The target is a bacterial DUF5615 domain-containing protein.

Target sequence: MNFLVDVHLPITLSKFLSNQEGCIAIHVNQILQKWNTTDAEICKYADENDMVVITKDQDFKDSHFVNKTPKKIIRITLGNISNNDLVSVFMKNFFLILQMSSKEAFYLEIGKERITSIG

Starting binder: QNFFYLDMSMKDYDKLVEAIRQAYRDAKARGLSGLEADREVYKAHRRVSPTPFTMNSGRNIVKALDFGLFLNQ

Structure prediction before any mutation:
Amino acid sequence: MNFLVDVHLPITLSKFLSNQEGCIAIHVNQILQKWNTTDAEICKYADENDMVVITKDQDFKDSHFVNKTPKKIIRITLGNISNNDLVSVFMKNFFLILQMSSKEAFYLEIGKERITSIG
Amino acid sequence: QNFFYLDMSMKDYDKLVEAIRQAYRDAKARGLSGLEADREVYKAHRRVSPTPFTMNSGRNIVKALDFGLFLNQ
């Protein structure tokens, strides 16, 4: 399973995900134009490489449902969260993420009050 | 049957996660593996989940736990 971690999330998360067997994770700062990478470029890169976009951003959610890209997205709406607590959220939910990975497209949202998945 | 839908309060979801973690720990303590462990984890999931979680959810849960991800939480 492949992940593309958006600029607003820590490189620590990409390192954690890359340490999982059968997983590759790249932080946007490590590819493309780093600081200048557009949302459209991120979506194109993710879909061409079968990557799950991990983001906090509503714009990626809206694009997934309206433009059908990125195909695979995990959106985090947990507010201010430490790097270690964010990694723990992914540890807690990794079974669900693995379950979603067999799909051609999905949306997963992990929030303070609710967890929602469609796909 | 590829569609997957989940919409749970975090309170209910946390109960589900703890139930499957406990079933996994109990299965490992009993020396269960493979399909036996999958069945025990799946049964625990079904007792707590108010919505069909997924097909093969027990198998995916055990795969994640075999990566050690649940036991360190």
């Amino acid at each position: 399973m492949n992940f593309l971690v958006d600029v607003h999330l820590p490189i620590t998360l990409s390192k954690f995900l890359s340490n999982q067997e059968g997983c590759i994770a790249i932080h946007v700062n490590q590819i493309l134009q780093k600081w200048n990478t557009t949302d459209a470029e991120i979506c194109k890169y993710a879909d061409e490489n079968d990557m799950v976009v991990i983001t906090k951003d509503q714009d990626f959610k809206d694009s997934h449902f309206v433009n059908k890209t990125p195909k695979k997205i995990i959106r985090i709406t947990l507010g201010n969260i430490s790097n270690n607590d964010l990694v723990s959220v992914f540890m807690k939910n990794f079974f669900l993420i693995l379950q979603m990975s067999s799909k051609e497209a999905f949306y997963l949202e992990i929030g303070k009050e609710r967890i929602t998945s469609i796909g | 049957q590829n569609f997957f839908y989940l919409d749970m309060s975090m309170k209910d979801y946390d109960k589900l996660v703890e139930a499957i973690r406990q079933a996994y720990r109990d299965a490992k303590a009993r020396g269960l593996s493979g399909l036996e462990a999958d069945r025990e984890v799946y049964k625990a999931h079904r007792r707590v989940s108010p919505t069909p979680f997924t097909m093969n959810s027990g198998r995916n849960i055990v795969k994640a736990l075999d990566f050690g991800l649940f036991l360190n939480q």

All structures and binding outcomes here are computed by a model, not measured.

## Step 1: Tyr13 and Phe70

The binder gets glutamine in place of Tyr13 and methionine in place of Phe70. Tyr13, in the first helix, lies against the target's Lys92, Asn93, Phe95 and Ile115 and hydrogen-bonds to Asn93. Loop residue Phe70 only grazes target Met91.

The pair is predicted to be very damaging, and the starting design remains the incumbent, the best so far. The model cannot place the variant reliably. Losing the well-surrounded tyrosine ring is the likelier cause, though the two changes are not separated.

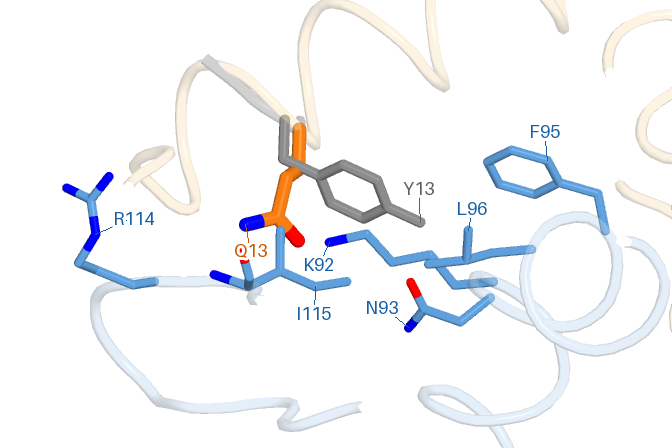
Glutamine (orange) in place of Tyr13 (gray), overlaid on the earlier pose, with target residues including Lys92, Asn93, Phe95 and Ile115 in blue. Only one of the repeated predictions is pictured each time, with dashes for its possible hydrogen bonds; the text counts only contacts that most of the models share.

## Step 2: Ala64

Valine goes in place of Ala64, which rests against target Phe95 from the binder's third helix. The variant comes out behind in the prediction, with no dependable bound structure. Branched valine may crowd a snug spot, and it also suits helices less well than alanine.

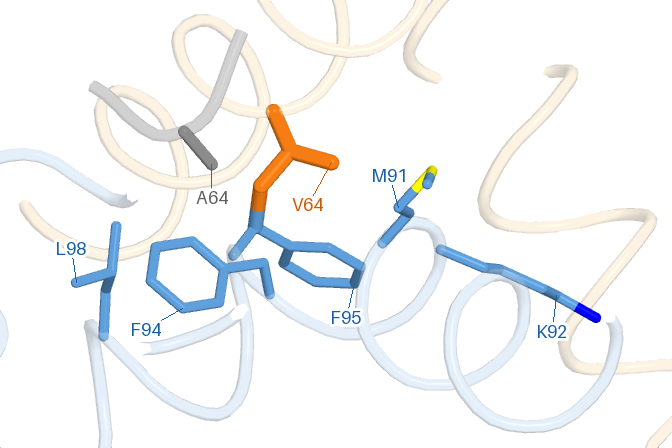
Valine in place of Ala64, near target Phe94, Phe95 and Leu98.

## Step 3: Leu6 and Ala64

This step puts valine in place of Leu6 and serine in place of Ala64, the neighbor of target Phe95. Leu6, on the binder's strand, touches target Leu96 and Ile115 and pairs its backbone with target Ser117.

The result is less likely to bind, by the model, and its position is uncertain. Valine has less reach and serine is polar, so either could weaken hydrophobic packing.

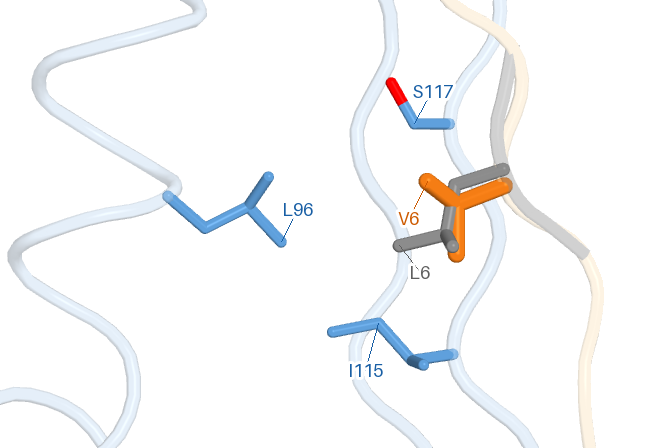
Valine in place of Leu6, with target Leu96, Ile115 and Ser117.

## Step 4: Val17

Glutamine is tried in place of Val17, a first-helix residue touching target Phe95. The change is predicted to be damaging, and no clear binding arrangement emerges. A longer, polar side chain is plausibly a poorer partner for that aromatic ring.

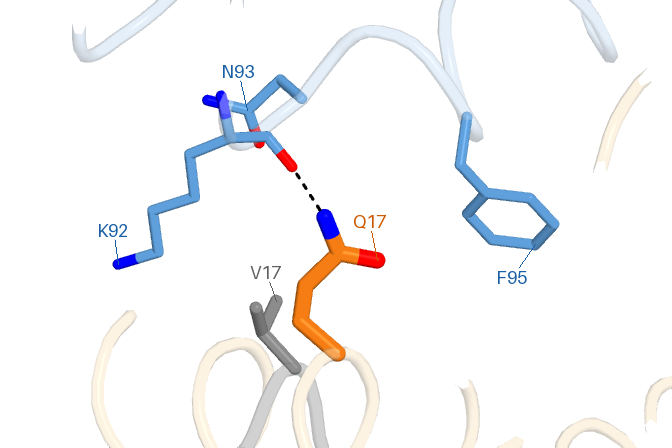
Glutamine in place of Val17, beside target Lys92, Asn93 and Phe95.

## Step 5: Phe3 and Met8

Here the binder has serine in place of Phe3 and tyrosine in place of Met8. Phe3, in a loop, brushes target Gly119, while Met8, on the strand, shares a backbone hydrogen bond with target Ile115.

The variant comes out far behind in the prediction and lacks a trustworthy pose. Tyrosine can make the same backbone bond, so these contacts offer little explanation, though its bulk might disturb the strand pairing.

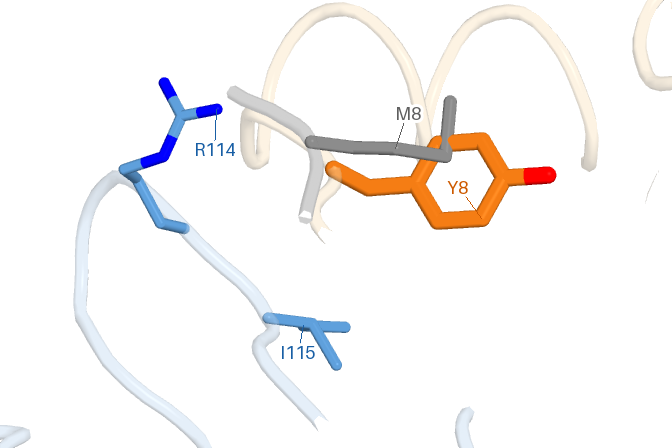
Tyrosine in place of Met8, next to target Arg114 and Ile115.

## Step 6: Arg21

Glutamate goes in place of Arg21, which only just reaches target Lys92 from the first helix. By the model, this binder is less likely to bind, and its placement is unresolved. The contacts do not explain why, since a negative charge near lysine looks reasonable. Arginine may matter to the binder's own fold.

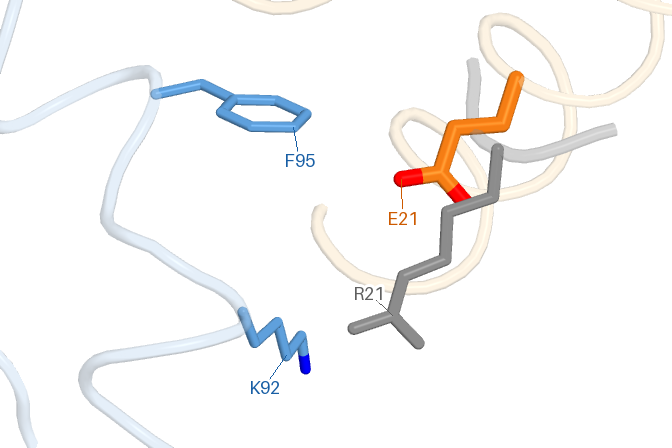
Glutamate in place of Arg21, with target Lys92 and Phe95.

## Step 7: Phe53 and Thr54

One binder loop takes glutamine in place of Phe53 and arginine in place of Thr54. Phe53 leans on target Leu96 and Gln99, whereas Thr54 has no consistent target contact.

Together the changes are predicted to be damaging, leaving no reliable complex to inspect. Lost aromatic packing could be responsible, as could the large new charged residue.

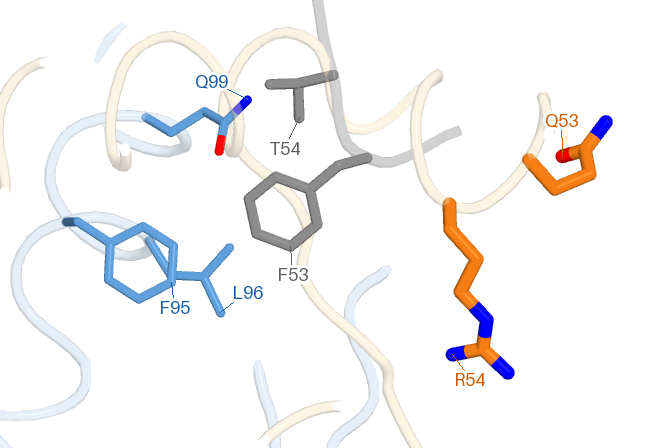
Glutamine and arginine in place of Phe53 and Thr54, overlaid on the earlier pose near target Phe95, Leu96 and Gln99.

## Step 8: Phe67 and Phe70

Methionine goes in place of both Phe67 and Phe70. Phe67, in the third helix, contacts target Glu21 and Leu98, and Phe70 skims target Met91.

This variant comes out far ahead in the prediction and becomes the incumbent. Met67 meets target Gln20 and Phe94. Met70 lies against target Lys92 and Phe95 and forms a backbone hydrogen bond with target Met91. The binder's Asn60 and Lys63 also gain contact with target Leu98, and its Leu69 with target Met91.

Flexible methionines may let this whole segment settle where rigid rings do not, although neither can be credited alone. Since Met70 also appears in step 1, suspicion there falls more firmly on the loss of Tyr13.

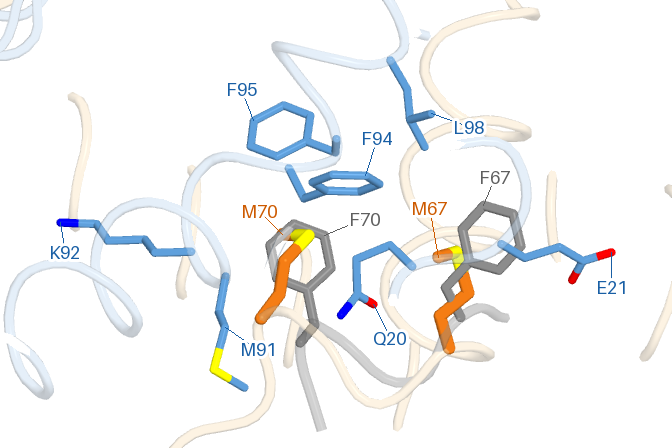
Methionines in place of Phe67 and Phe70, among target residues including Gln20, Met91, Phe94 and Phe95.

## Step 9: Ser9

Threonine is tried in place of Ser9, a strand residue lightly touching target Glu113 and Arg114. It is predicted to be tolerated, with no real gain, so the incumbent keeps serine. Threonine makes the same faint contacts, suggesting that its extra methyl group has little to do.

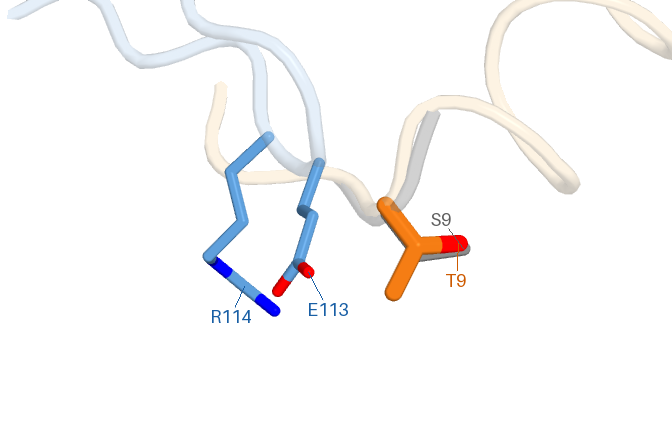
Threonine in place of Ser9, beside target Glu113 and Arg114.

## Step 10: Tyr13 and Ile61

This step combines glutamate in place of Tyr13 with proline in place of Ile61. Tyr13 still nestles among target Lys92, Asn93, Phe95 and Ile115, and Ile61 meets that same Phe95 from the third helix.

The combination is much less likely to bind, by the model, which finds no convincing placement. Glutamate cannot reproduce a ring's packing and proline tends to break helices, so either might suffice.

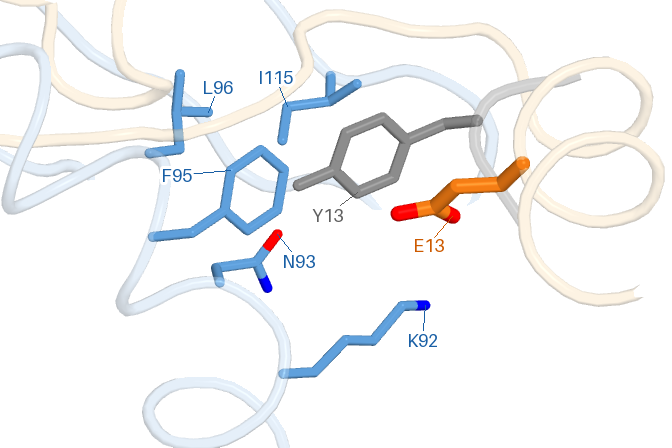
Glutamate in place of Tyr13, overlaid on the earlier pose near target Lys92, Asn93, Phe95 and Ile115.

## Step 11: His45 and Asn56

The binder receives methionine in place of His45 and glutamate in place of Asn56. His45, in the second helix, has no lasting target contact, and Asn56, in the third, grazes target Gln99.

The pair is predicted to be advantageous, and both changes carry forward. Met45 only brushes target Phe95, and Glu56 remains at the edge of target Gln99. Such slight contacts do not explain the gain, which might arise within the binder from either change.

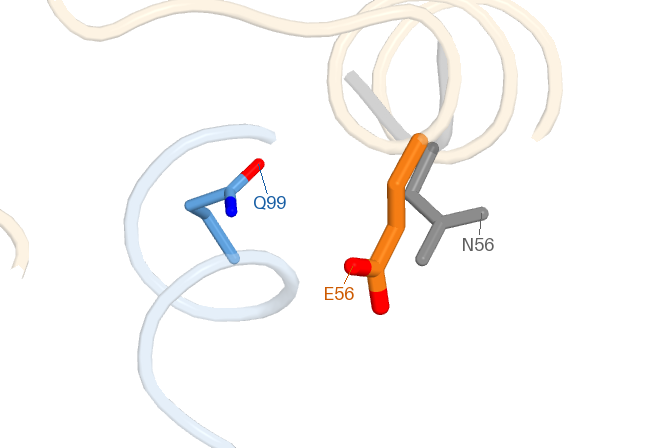
Glutamate in place of Asn56, near target Gln99.

## Step 12: Leu6 and Met10

Next come histidine in place of Leu6 and aspartate in place of Met10. Leu6 touches target Leu96 and pairs with the backbone of target Ser117. Met10, in the first helix, rests on target Glu113 and bonds to it backbone to backbone.

The variant falls far behind in the prediction, without a credible pose. Histidine may be too polar for the leucine contact, and aspartate could be repelled by the target's glutamate.

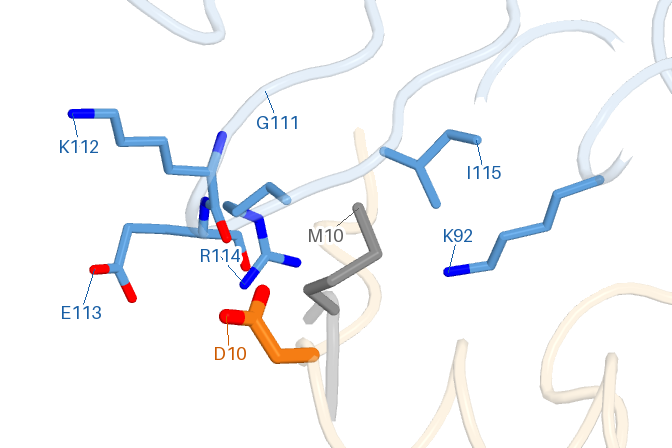
Aspartate in place of Met10, overlaid on the earlier pose near target Glu113, Arg114 and Ile115.

## Step 13: Met45

Valine goes in place of Met45, which makes glancing contact with target Phe95. The result is more likely to bind, by the model, and takes over as incumbent. Val45 has no persistent target contact, so the benefit is probably indirect, perhaps through better packing of the binder's own helices.

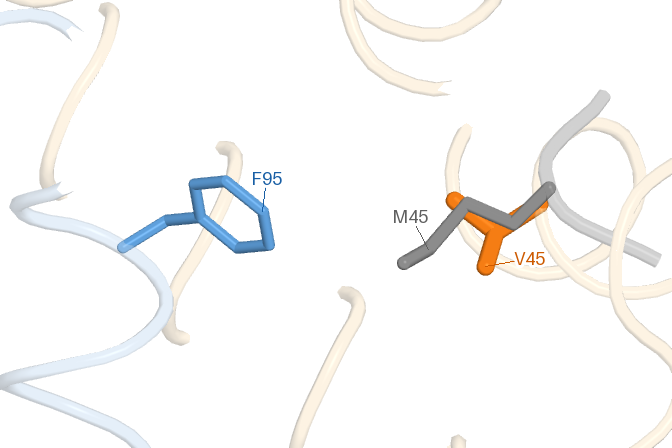
Valine in place of Met45, with target Phe95.

## Step 14: Ser9

Arginine is now tried in place of Ser9, on the fringe of target Glu113 and Arg114. It comes out about level in the prediction and is not kept. Its contacts stay marginal, with no salt bridge to the glutamate, suggesting that this side chain contributes little.

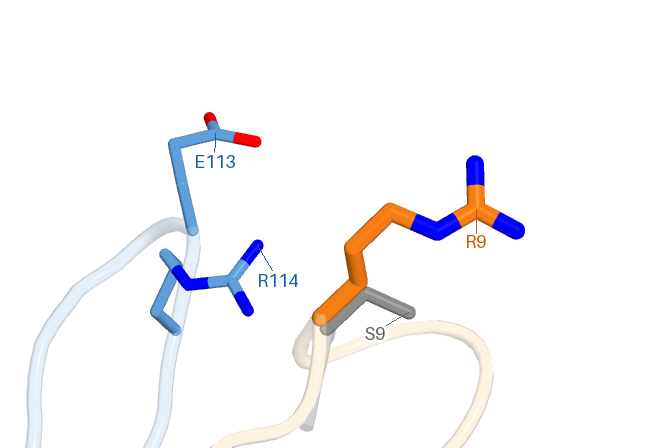
Arginine in place of Ser9, beside target Glu113 and Arg114.

## Step 15: Asp7 and Met67

The changes are tryptophan in place of Asp7 and tyrosine in place of Met67. From the strand, Asp7 makes a salt bridge and a backbone hydrogen bond with target Arg114, plus a hydrogen bond to target Thr116. Met67 sits against target Phe94.

This pair is predicted to be strongly damaging, and the bound arrangement is unclear. Tryptophan cannot form the salt bridge, while tyrosine returns a rigid ring to position 67. Both may contribute.

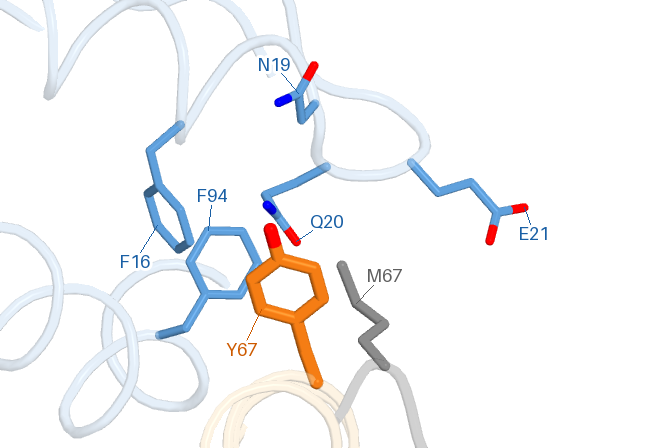
Tyrosine in place of Met67, overlaid on the earlier pose near target Phe16, Gln20, Glu21 and Phe94.

## Step 16: Phe4 and Ser9

The strand takes tyrosine in place of Phe4 and aspartate in place of Ser9. Phe4 fits among target Leu96, Gln99, Met100 and Ser117 and pairs with the backbone of target Gly119. Ser9 skims target Glu113 and Arg114.

The variant comes out far behind in the prediction. Tyr4 lies against target Thr116 and Ile118 instead, without the backbone bond. The binder's Asn2 loses its hydrogen bond to target Lys103, and its Phe3 loses contact with target Ile118. Asp9 keeps serine's faint contacts. The added hydroxyl may fit poorly in a largely hydrophobic site and displace the strand's end, though aspartate could also play a part.

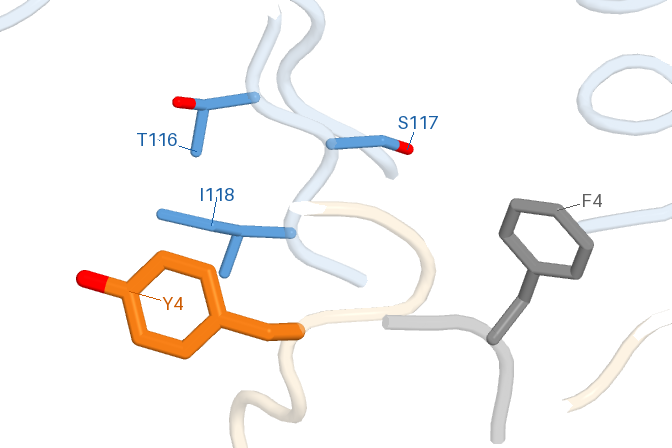
Tyrosine in place of Phe4, with the old binder overlaid on the new pose beside target Thr116, Ser117 and Ile118.

## Step 17: Ser9 and Ala64

Aspartate in place of Ser9 is paired with lysine in place of Ala64. Ser9 borders target Glu113 and Arg114, and Ala64 now touches both target Phe94 and Phe95.

By the model, the variant is far less likely to bind and has no settled pose. A long, charged lysine probably fits badly against those rings, consistent with valine's result in step 2. Aspartate at position 9 is never tested alone, so it may share the blame.

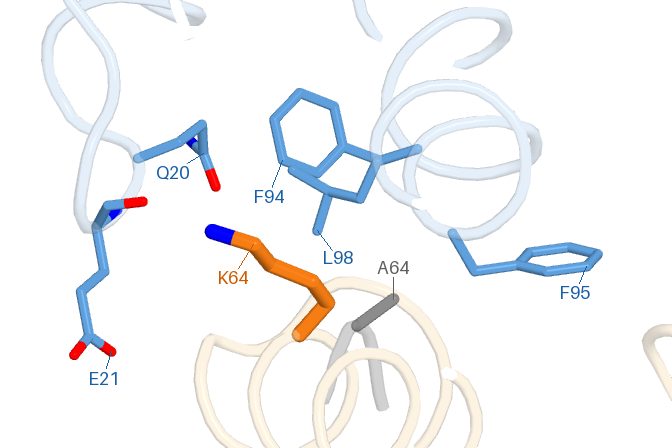
Lysine in place of Ala64, near target Phe94, Phe95 and Leu98.

## What this target wants

The best design overall comes from step 13 and is far ahead of the start in the prediction, with a confidently modelled interface. It carries valine in place of His45, glutamate in place of Asn56, and methionines in place of Phe67 and Phe70.

Final binder: QNFFYLDMSMKDYDKLVEAIRQAYRDAKARGLSGLEADREVYKAVRRVSPTPFTMESGRNIVKALDMGLMLNQ

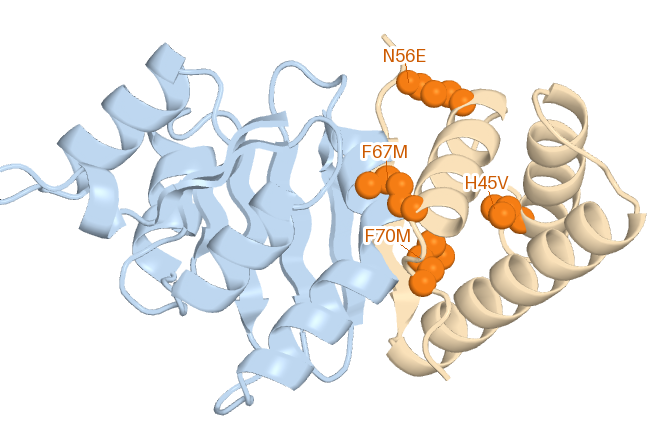
The final complex, with the target pale blue, the binder pale orange, and side chains that differ from the start as orange spheres.

The predictions favor a binder that pairs its backbone along the target from Glu113 to Gly119. On the binder's strand, that means hydrophobic Phe4 and Leu6 facing target Leu96, and acidic Asp7 meeting target Arg114 and Thr116.

They also favor covering the target helix around Phe94 and Phe95. The binder does this with aromatic Tyr13, nonpolar Val17, Ile20 and Ile61, small Ala64, and flexible Met67 and Met70. Away from the main contacts, valine is preferred at binder position 45 and arginine over glutamate at 21, while position 9 accepts serine, threonine or arginine.

The predictions argue against enlarging the binder's Ala64 or putting polar glutamine at position 17. With less certainty, because those changes come in pairs, they also discourage removing the Tyr13 or Phe53 ring or the Asp7 charge, adding polarity at positions 4, 6 or 10, placing a ring at 67, and putting proline in the third helix.